# Fitting a minibinder to a glyoxalase-like domain

How can a small protein cover an oily surface without burying polar groups that have no partner? That was the problem posed by this site on a glyoxalase-like domain-containing protein from a Marinimicrobia bacterium. Its strands, loops and helical edge offered methionines, branched hydrocarbons and aromatic rings, interspersed with charged groups and backbone able to hydrogen-bond.

Target sequence: MKTSKKQSPEFRMSKNIALNSQNWEQSVAFYQSVMGLNIKKNETHVEVQNGPITMFVQENPNMSPLVMEYYVDDLHTARAYLKSHGCKVIKWEGKGKDCYMKDPFGLTFNLWETTK

Starting binder, 70 residues: GNADSESDWTYEDMLALVRFVEQLFRNFRAQVEKKEKNGKLTEKTRTQLQQFARYLQMAESLLAKKKAAQ

Computed backbone of the complex, before any changes:
Amino acid sequence: MKTSKKQSPEFRMSKNIALNSQNWEQSVAFYQSVMGLNIKKNETHVEVQNGPITMFVQENPNMSPLVMEYYVDDLHTARAYLKSHGCKVIKWEGKGKDCYMKDPFGLTFNLWETTK
Amino acid sequence: GNADSESDWTYEDMLALVRFVEQLFRNFRAQVEKKEKNGKLTEKTRTQLQQFARYLQMAESLLAKKKAAQ
């Protein structure tokens, strides 16, 4: 048991990031018109493509302004490990949904379980 | 295939991430400086600036790891 828990989970950063904005249309106009990046509008967010990086612009003003996303093999194991190191689960709606975590210093990041 | 796997990250891809986060940080910092000059700076905004700085540090750390693995 301790040997499995002692082995830290692998956190693999995704090329997806989220930008939480109070006014997503104003934010999107900057990236599209000023920076010339391609966008794709969806019902709840806008995707901004910056080379290999996809930025999801969304209206979540109560989260940290930038959210990195990490893939893990097993969400339960990763959450337990992170909680033992001072992180908190902010929001988790179950498997196949975003798992927002907050580190001890208030930084929000997203965990996503990948199949292996 | 899954382009988001760790094995698909190149140094150039990670550099693109760092540069993008740096740009986002500069834009946010400029907004914070305006609020400070106008006496409108809040503790929430100071915390958000610290959060941005930590994201940049984390991205830079990942880039350094990628460089060292060459």

The binder met the site with an N-terminal loop and two helices. All structures, and all verdicts on whether binding rose, fell or held steady, came from computation rather than measurement. Each design introduced mutations into the best binder so far, called the template, and was compared with it.

## Design 1: D8→Y/L24→E

The binder's loop residue D8 hydrogen-bonded through its backbone to target K15, while L24, in helix 1, lay against target Y31 and M55. Predicted binding was weaker with these mutations, and no reliable complex emerged. Placing a carboxylate among aromatic and sulfur-containing side chains was probably costly, although Y8 may have contributed.

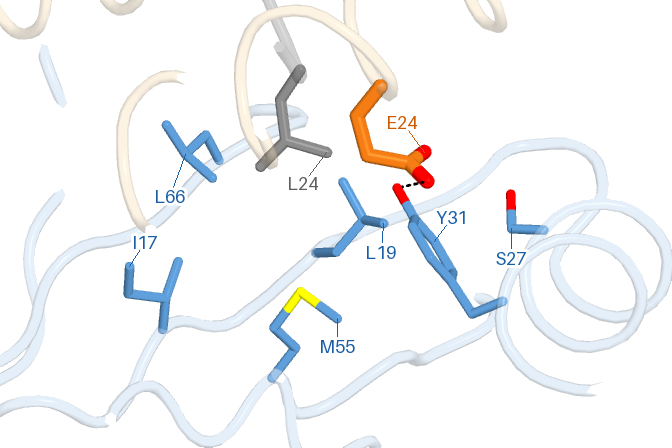
L24→E near target Y31, M55 and L66, with the old side chain gray, the new one orange and target residues blue. Dashes in these pictures mark polar contacts in a single prediction; some don't hold up in repeat predictions, and the text doesn't count them.

## Design 2: E6→P/K44→I

Loop residue E6 had no persistent partner, and K44, in helix 2, only grazed target P61 and N62. Predicted affinity stayed about level, so the template was retained. P6 rested on target R12 and M13, whereas I44 found no lasting contact. Gains elsewhere may have been offset by losses, including the hydrogen bond from binder D8.

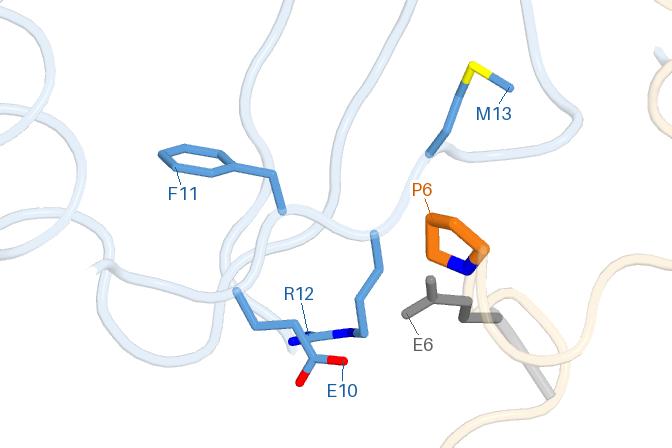
E6→P beside target F11, R12 and M13.

## Design 3: L24→Y/R54→I

L24 contacted target Y31 and M55, and R54, in helix 2, leaned on target L107. The pair was expected to reduce affinity greatly, and the binder could not be placed with confidence. Tyrosine may have been too bulky for the leucine's space, but the effect of I54 could not be separated.

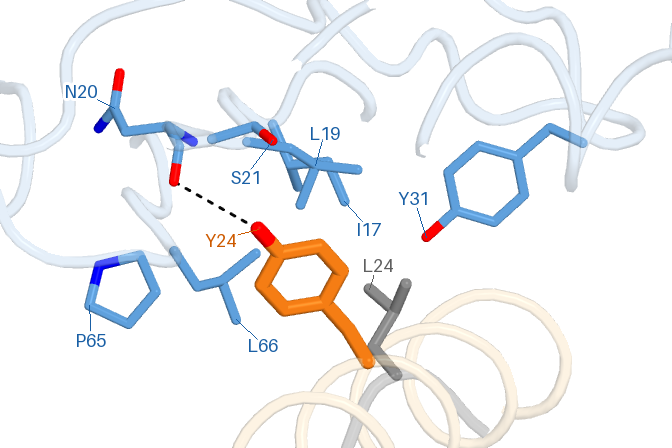
L24→Y among target L19, Y31 and L66.

## Design 4: Y55→W

Y55, in helix 2, lay on target L66, M68 and L107 and hydrogen-bonded to target S64 and the backbone of L66 and T108. With tryptophan, predicted binding was essentially unchanged, and the template stayed. W55 kept the packing and the L66 bond and reached target F109, but lost the bonds to S64 and T108. Extra nonpolar surface apparently brought no net benefit.

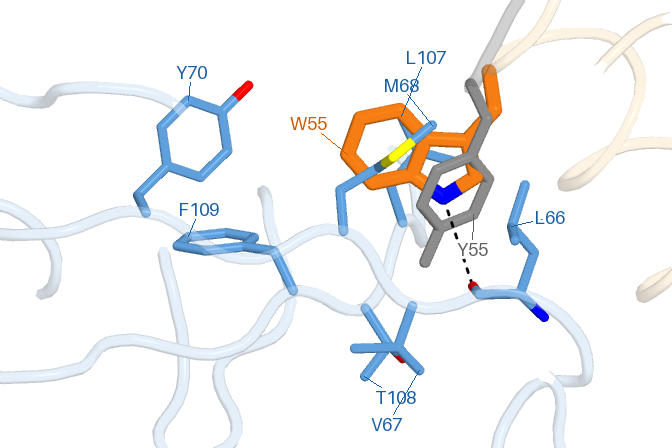
Y55→W near target L66, M68, L107 and F109.

## Design 5: D13→E/A16→I

In helix 1, D13 formed a salt bridge with target K15, and both D13 and A16 touched target P52. Predicted affinity increased, making this the new template. E13 and I16 kept the same partners, while binder M14 gained contact with target M13 and binder N27 with target F30. A longer acid might have reached the lysine more comfortably, and isoleucine might have covered the proline better; this comparison could not divide the credit.

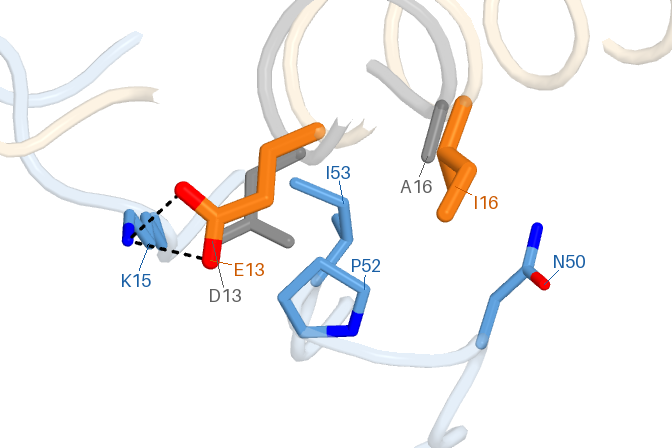
D13→E/A16→I beside target K15 and P52.

## Design 6: L17→F/F52→G

L17, in helix 1, rested on target I53, and F52, in helix 2, covered target P65 and L66. Predicted binding was much weaker, with no dependable binding geometry. Glycine removed a large hydrophobic side chain and could have loosened the helix, while phenylalanine may have crowded position 17. Either might have caused the decline.

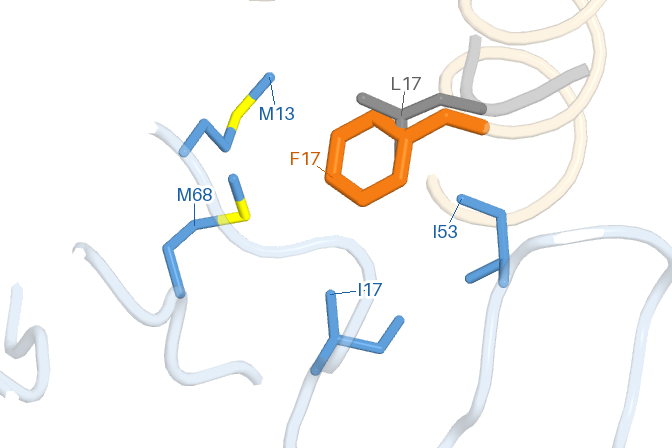
L17→F among target M13, I17, I53 and M68.

## Design 7: E13→D/R54→K

E13 paired with target K15 and touched P52; R54 now lay on target F105 and L107. These charge-preserving mutations left predicted affinity about the same and were not adopted. D13 maintained the salt bridge, and K54 touched only L107. In this template, the shorter side chains seemed tolerable together.

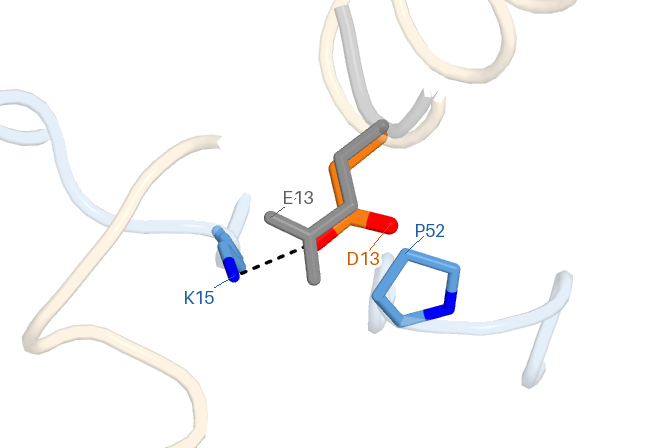
E13→D beside target K15 and P52.

## Design 8: L17→I

This mutation exchanged the leucine touching target I53 for its isomer. Predicted affinity decreased sharply, and the model gave no trustworthy complex. Since size and hydrophobicity hardly changed, shape was the likely cause: isoleucine branches next to the backbone, which alters its fit and suits a helix less well.

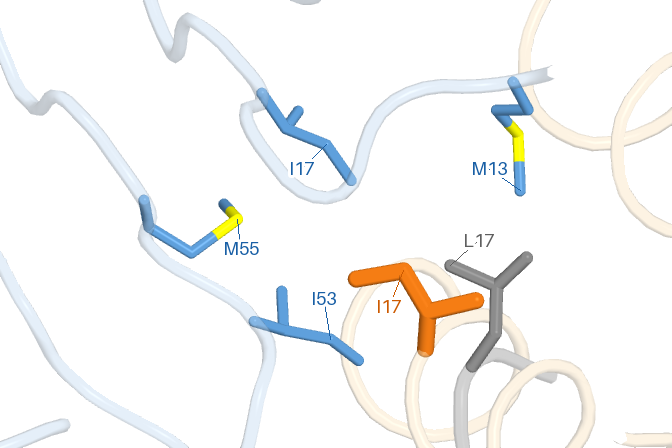
L17→I near target I17, I53 and M55.

## Design 9: E13→N

Here a neutral amide replaced the acid that paired with target K15 and contacted P52. The mutation was expected to reduce affinity. N13 still touched both residues, but the salt bridge disappeared, as did the contact between binder M14 and target M13. Proximity to the lysine apparently could not substitute for charge pairing.

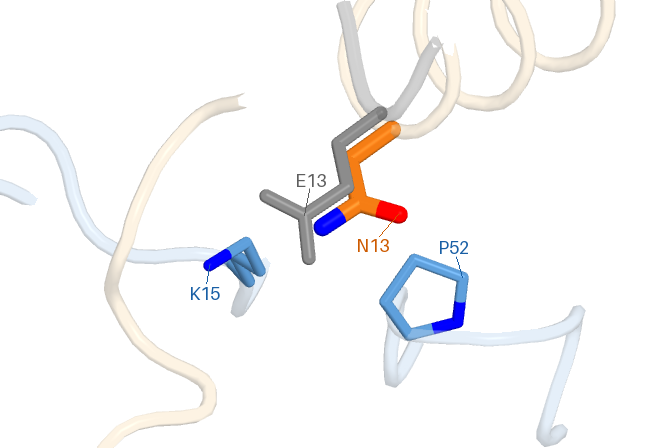
E13→N beside target K15 and P52.

## Design 10: F20→Y/N27→Q

F20, in helix 1, sat among target I17, Y31, L37, N50, I53 and M55. Farther along, N27 touched target F30 and hydrogen-bonded to Y31. Predicted binding became far weaker, and the binder's position was uncertain. A hydroxyl may have been unwelcome in the mostly nonpolar pocket, though lengthening the amide could also have mattered.

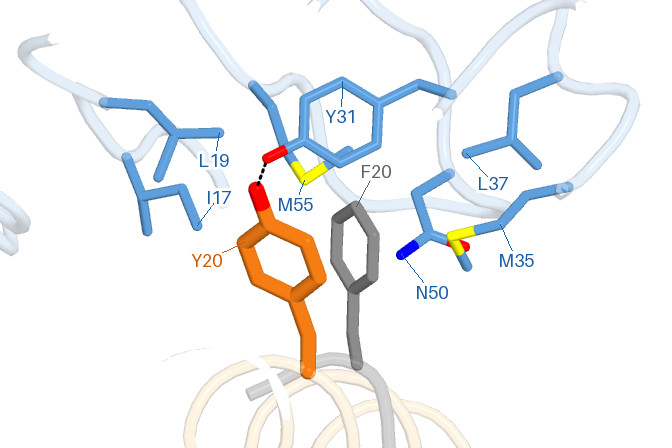
F20→Y amid target I17, Y31, L37, N50 and M55.

## Design 11: Y55→S

In this template, Y55 packed against target L66, M68 and L107 and hydrogen-bonded to the backbone of L66 and T108. Serine gave stronger predicted binding and was carried forward. S55 itself touched only L66, but binder Q51 gained packing with target S64 and P65, and binder F52 reached target L19. Removing the ring may have let helix 2 settle more favorably, an adjustment that tryptophan would not have allowed.

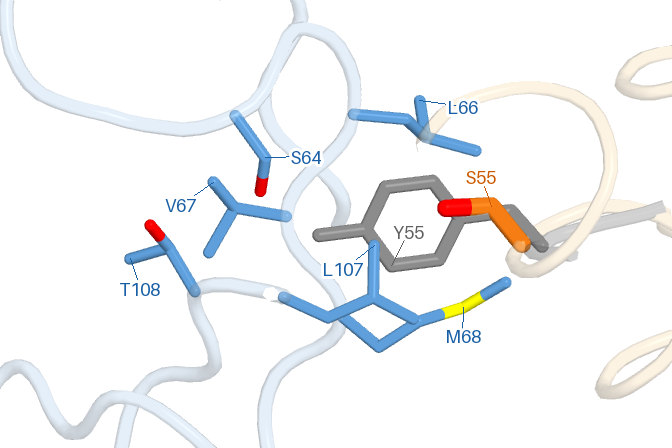
Y55→S near target S64, L66, M68 and L107.

## Design 12: F20→R/A59→G

F20 occupied the pocket that included target I17, L37 and M55, while A59, in helix 2, just brushed target M68. A large decrease in predicted affinity followed, without a convincing complex. Burying arginine's charge was the likeliest penalty, although glycine could also have destabilized the helix.

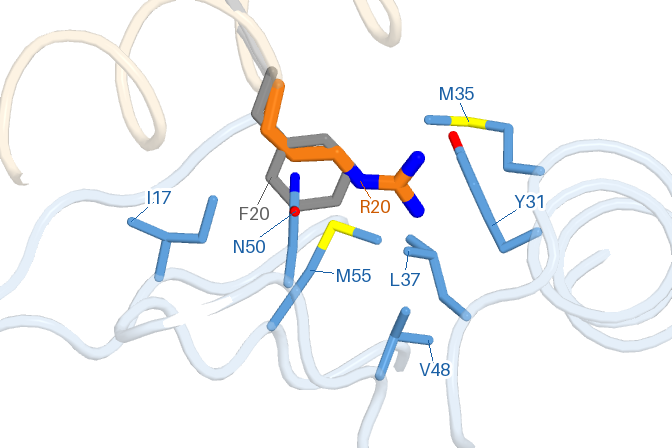
F20→R, laid onto the earlier design's pose, among target I17, Y31, L37 and M55.

## Design 13: A59→I/L62→F

Late in helix 2, A59 lightly touched target M68 and L62 contacted target M13. Enlarging both made little difference to predicted binding, and the template was kept. I59 now packed against M68, and F62 remained on M13. This edge of the interface seemed to accept bulk without rewarding it.

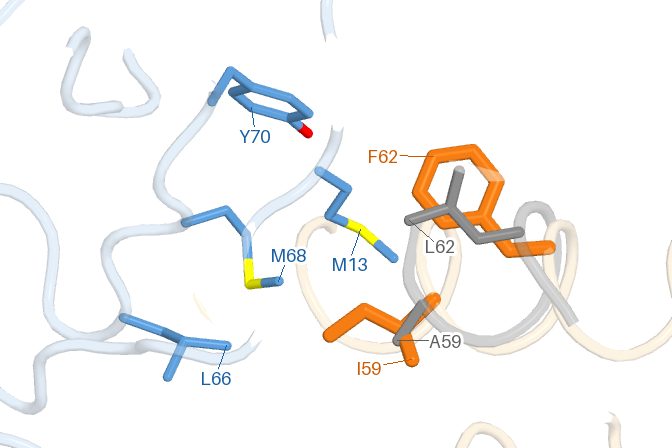
A59→I/L62→F near target M13 and M68.

## Design 14: E6→A

E6, in the N-terminal loop, made only glancing contact with target M13. Alanine was expected to enhance affinity, and this design became the template. A6 was just as marginal a contact, but neighboring S5 now lay against target Y70. The benefit may have been indirect, through the loop's positioning.

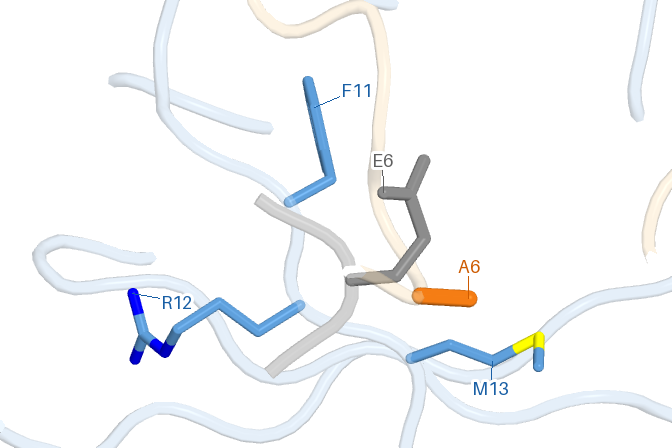
E6→A beside target F11, R12 and M13.

## Design 15: A6→V

A6 scarcely reached target M13. With valine, predicted affinity held roughly steady, so alanine stayed. V6 packed against M13, but binder S5 lost target Y70 and binder M14 lost target M13. The direct gain may have been canceled by those losses.

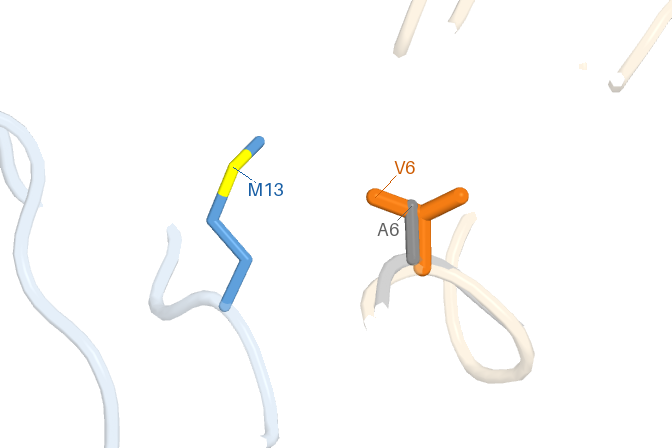
A6→V beside target M13.

## Design 16: E13→D

E13 still paired with target K15 and touched P52, and this time it was shortened alone. Predicted binding was much weaker. D13 kept both interactions, yet binder S5 lost its backbone hydrogen bond with target M13 and its contact with Y70, and binder M14 left target M13. The shorter acid may have shifted the loop's seating. Design 7 had tolerated aspartate, but alongside K54 and before S55 and A6 arrived, so the preference appeared to depend on context.

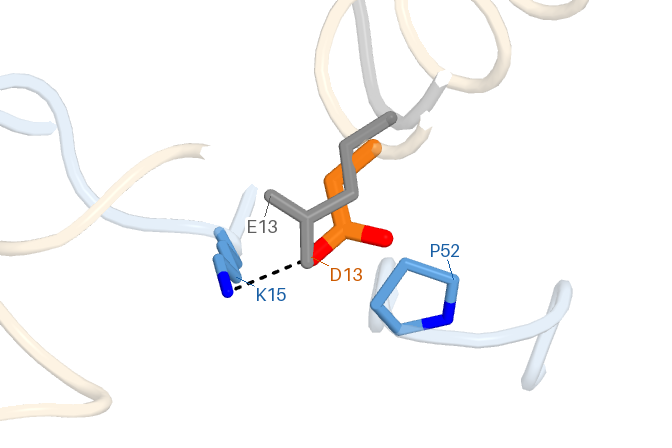
E13→D next to target K15 and P52.

## Design 17: F20→Y

F20 was now surrounded by target I17, M35, L37, N50, I53 and M55. Adding just a hydroxyl greatly decreased predicted affinity and left no well-defined complex. Unlike Design 10, this isolated the tyrosine, suggesting that the pocket lacked either room or a suitable partner for its oxygen.

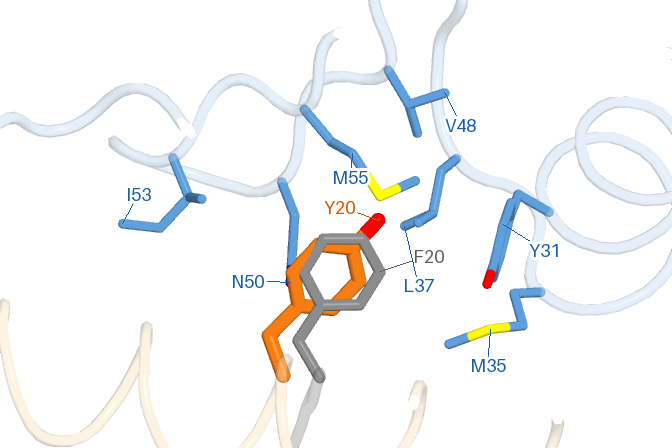
F20→Y amid target M35, L37, N50, I53 and M55.

## The resulting binder

The best was Design 14, carrying E6→A/D13→E/A16→I/Y55→S. Its modelled interface was confident, and its predicted binding was far stronger than that of the starting binder.

Final sequence: GNADSASDWTYEEMLILVRFVEQLFRNFRAQVEKKEKNGKLTEKTRTQLQQFARSLQMAESLLAKKKAAQ

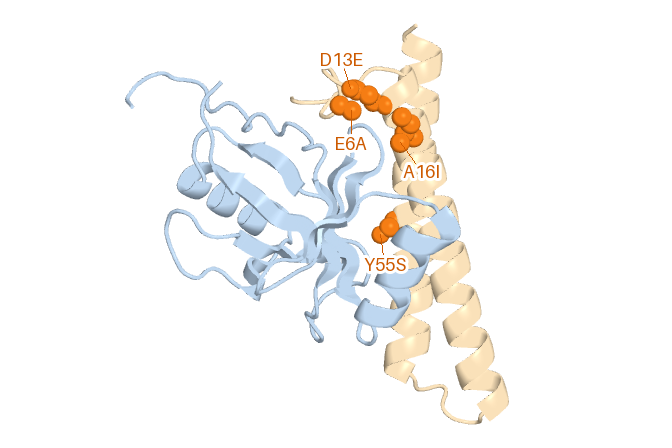
The final complex, with the target pale blue, the binder pale orange and side chains differing from the start as orange spheres.

## What the target wanted

The predictions favored a precisely shaped hydrophobic center on binder helix 1: phenylalanine at 20, in the pocket around target L37 and M55, and leucine at 17, against target I17, I53 and M68. Even Y20 or I17 in the binder was strongly disfavored. Binder L24, on target Y31 and M55, and F52, on target L19, P65 and L66, also looked worth preserving, though both were changed only in pairs.

At the rim, the predictions favored an acid at binder position 13 facing target K15, with glutamate preferred in the final context; I16, on target P52, was adopted with it. Serine at 55 outperformed tyrosine, and alanine or valine suited position 6 better than glutamate. Binder W9 and Q51 hydrogen-bonded to the target's backbone but were never varied.

The predictions argued against adding polarity or charge to the hydrophobic center, reshaping its side chains, or neutralizing position 13. Extra bulk at 55, or at 59 and 62 together, offered no computed advantage.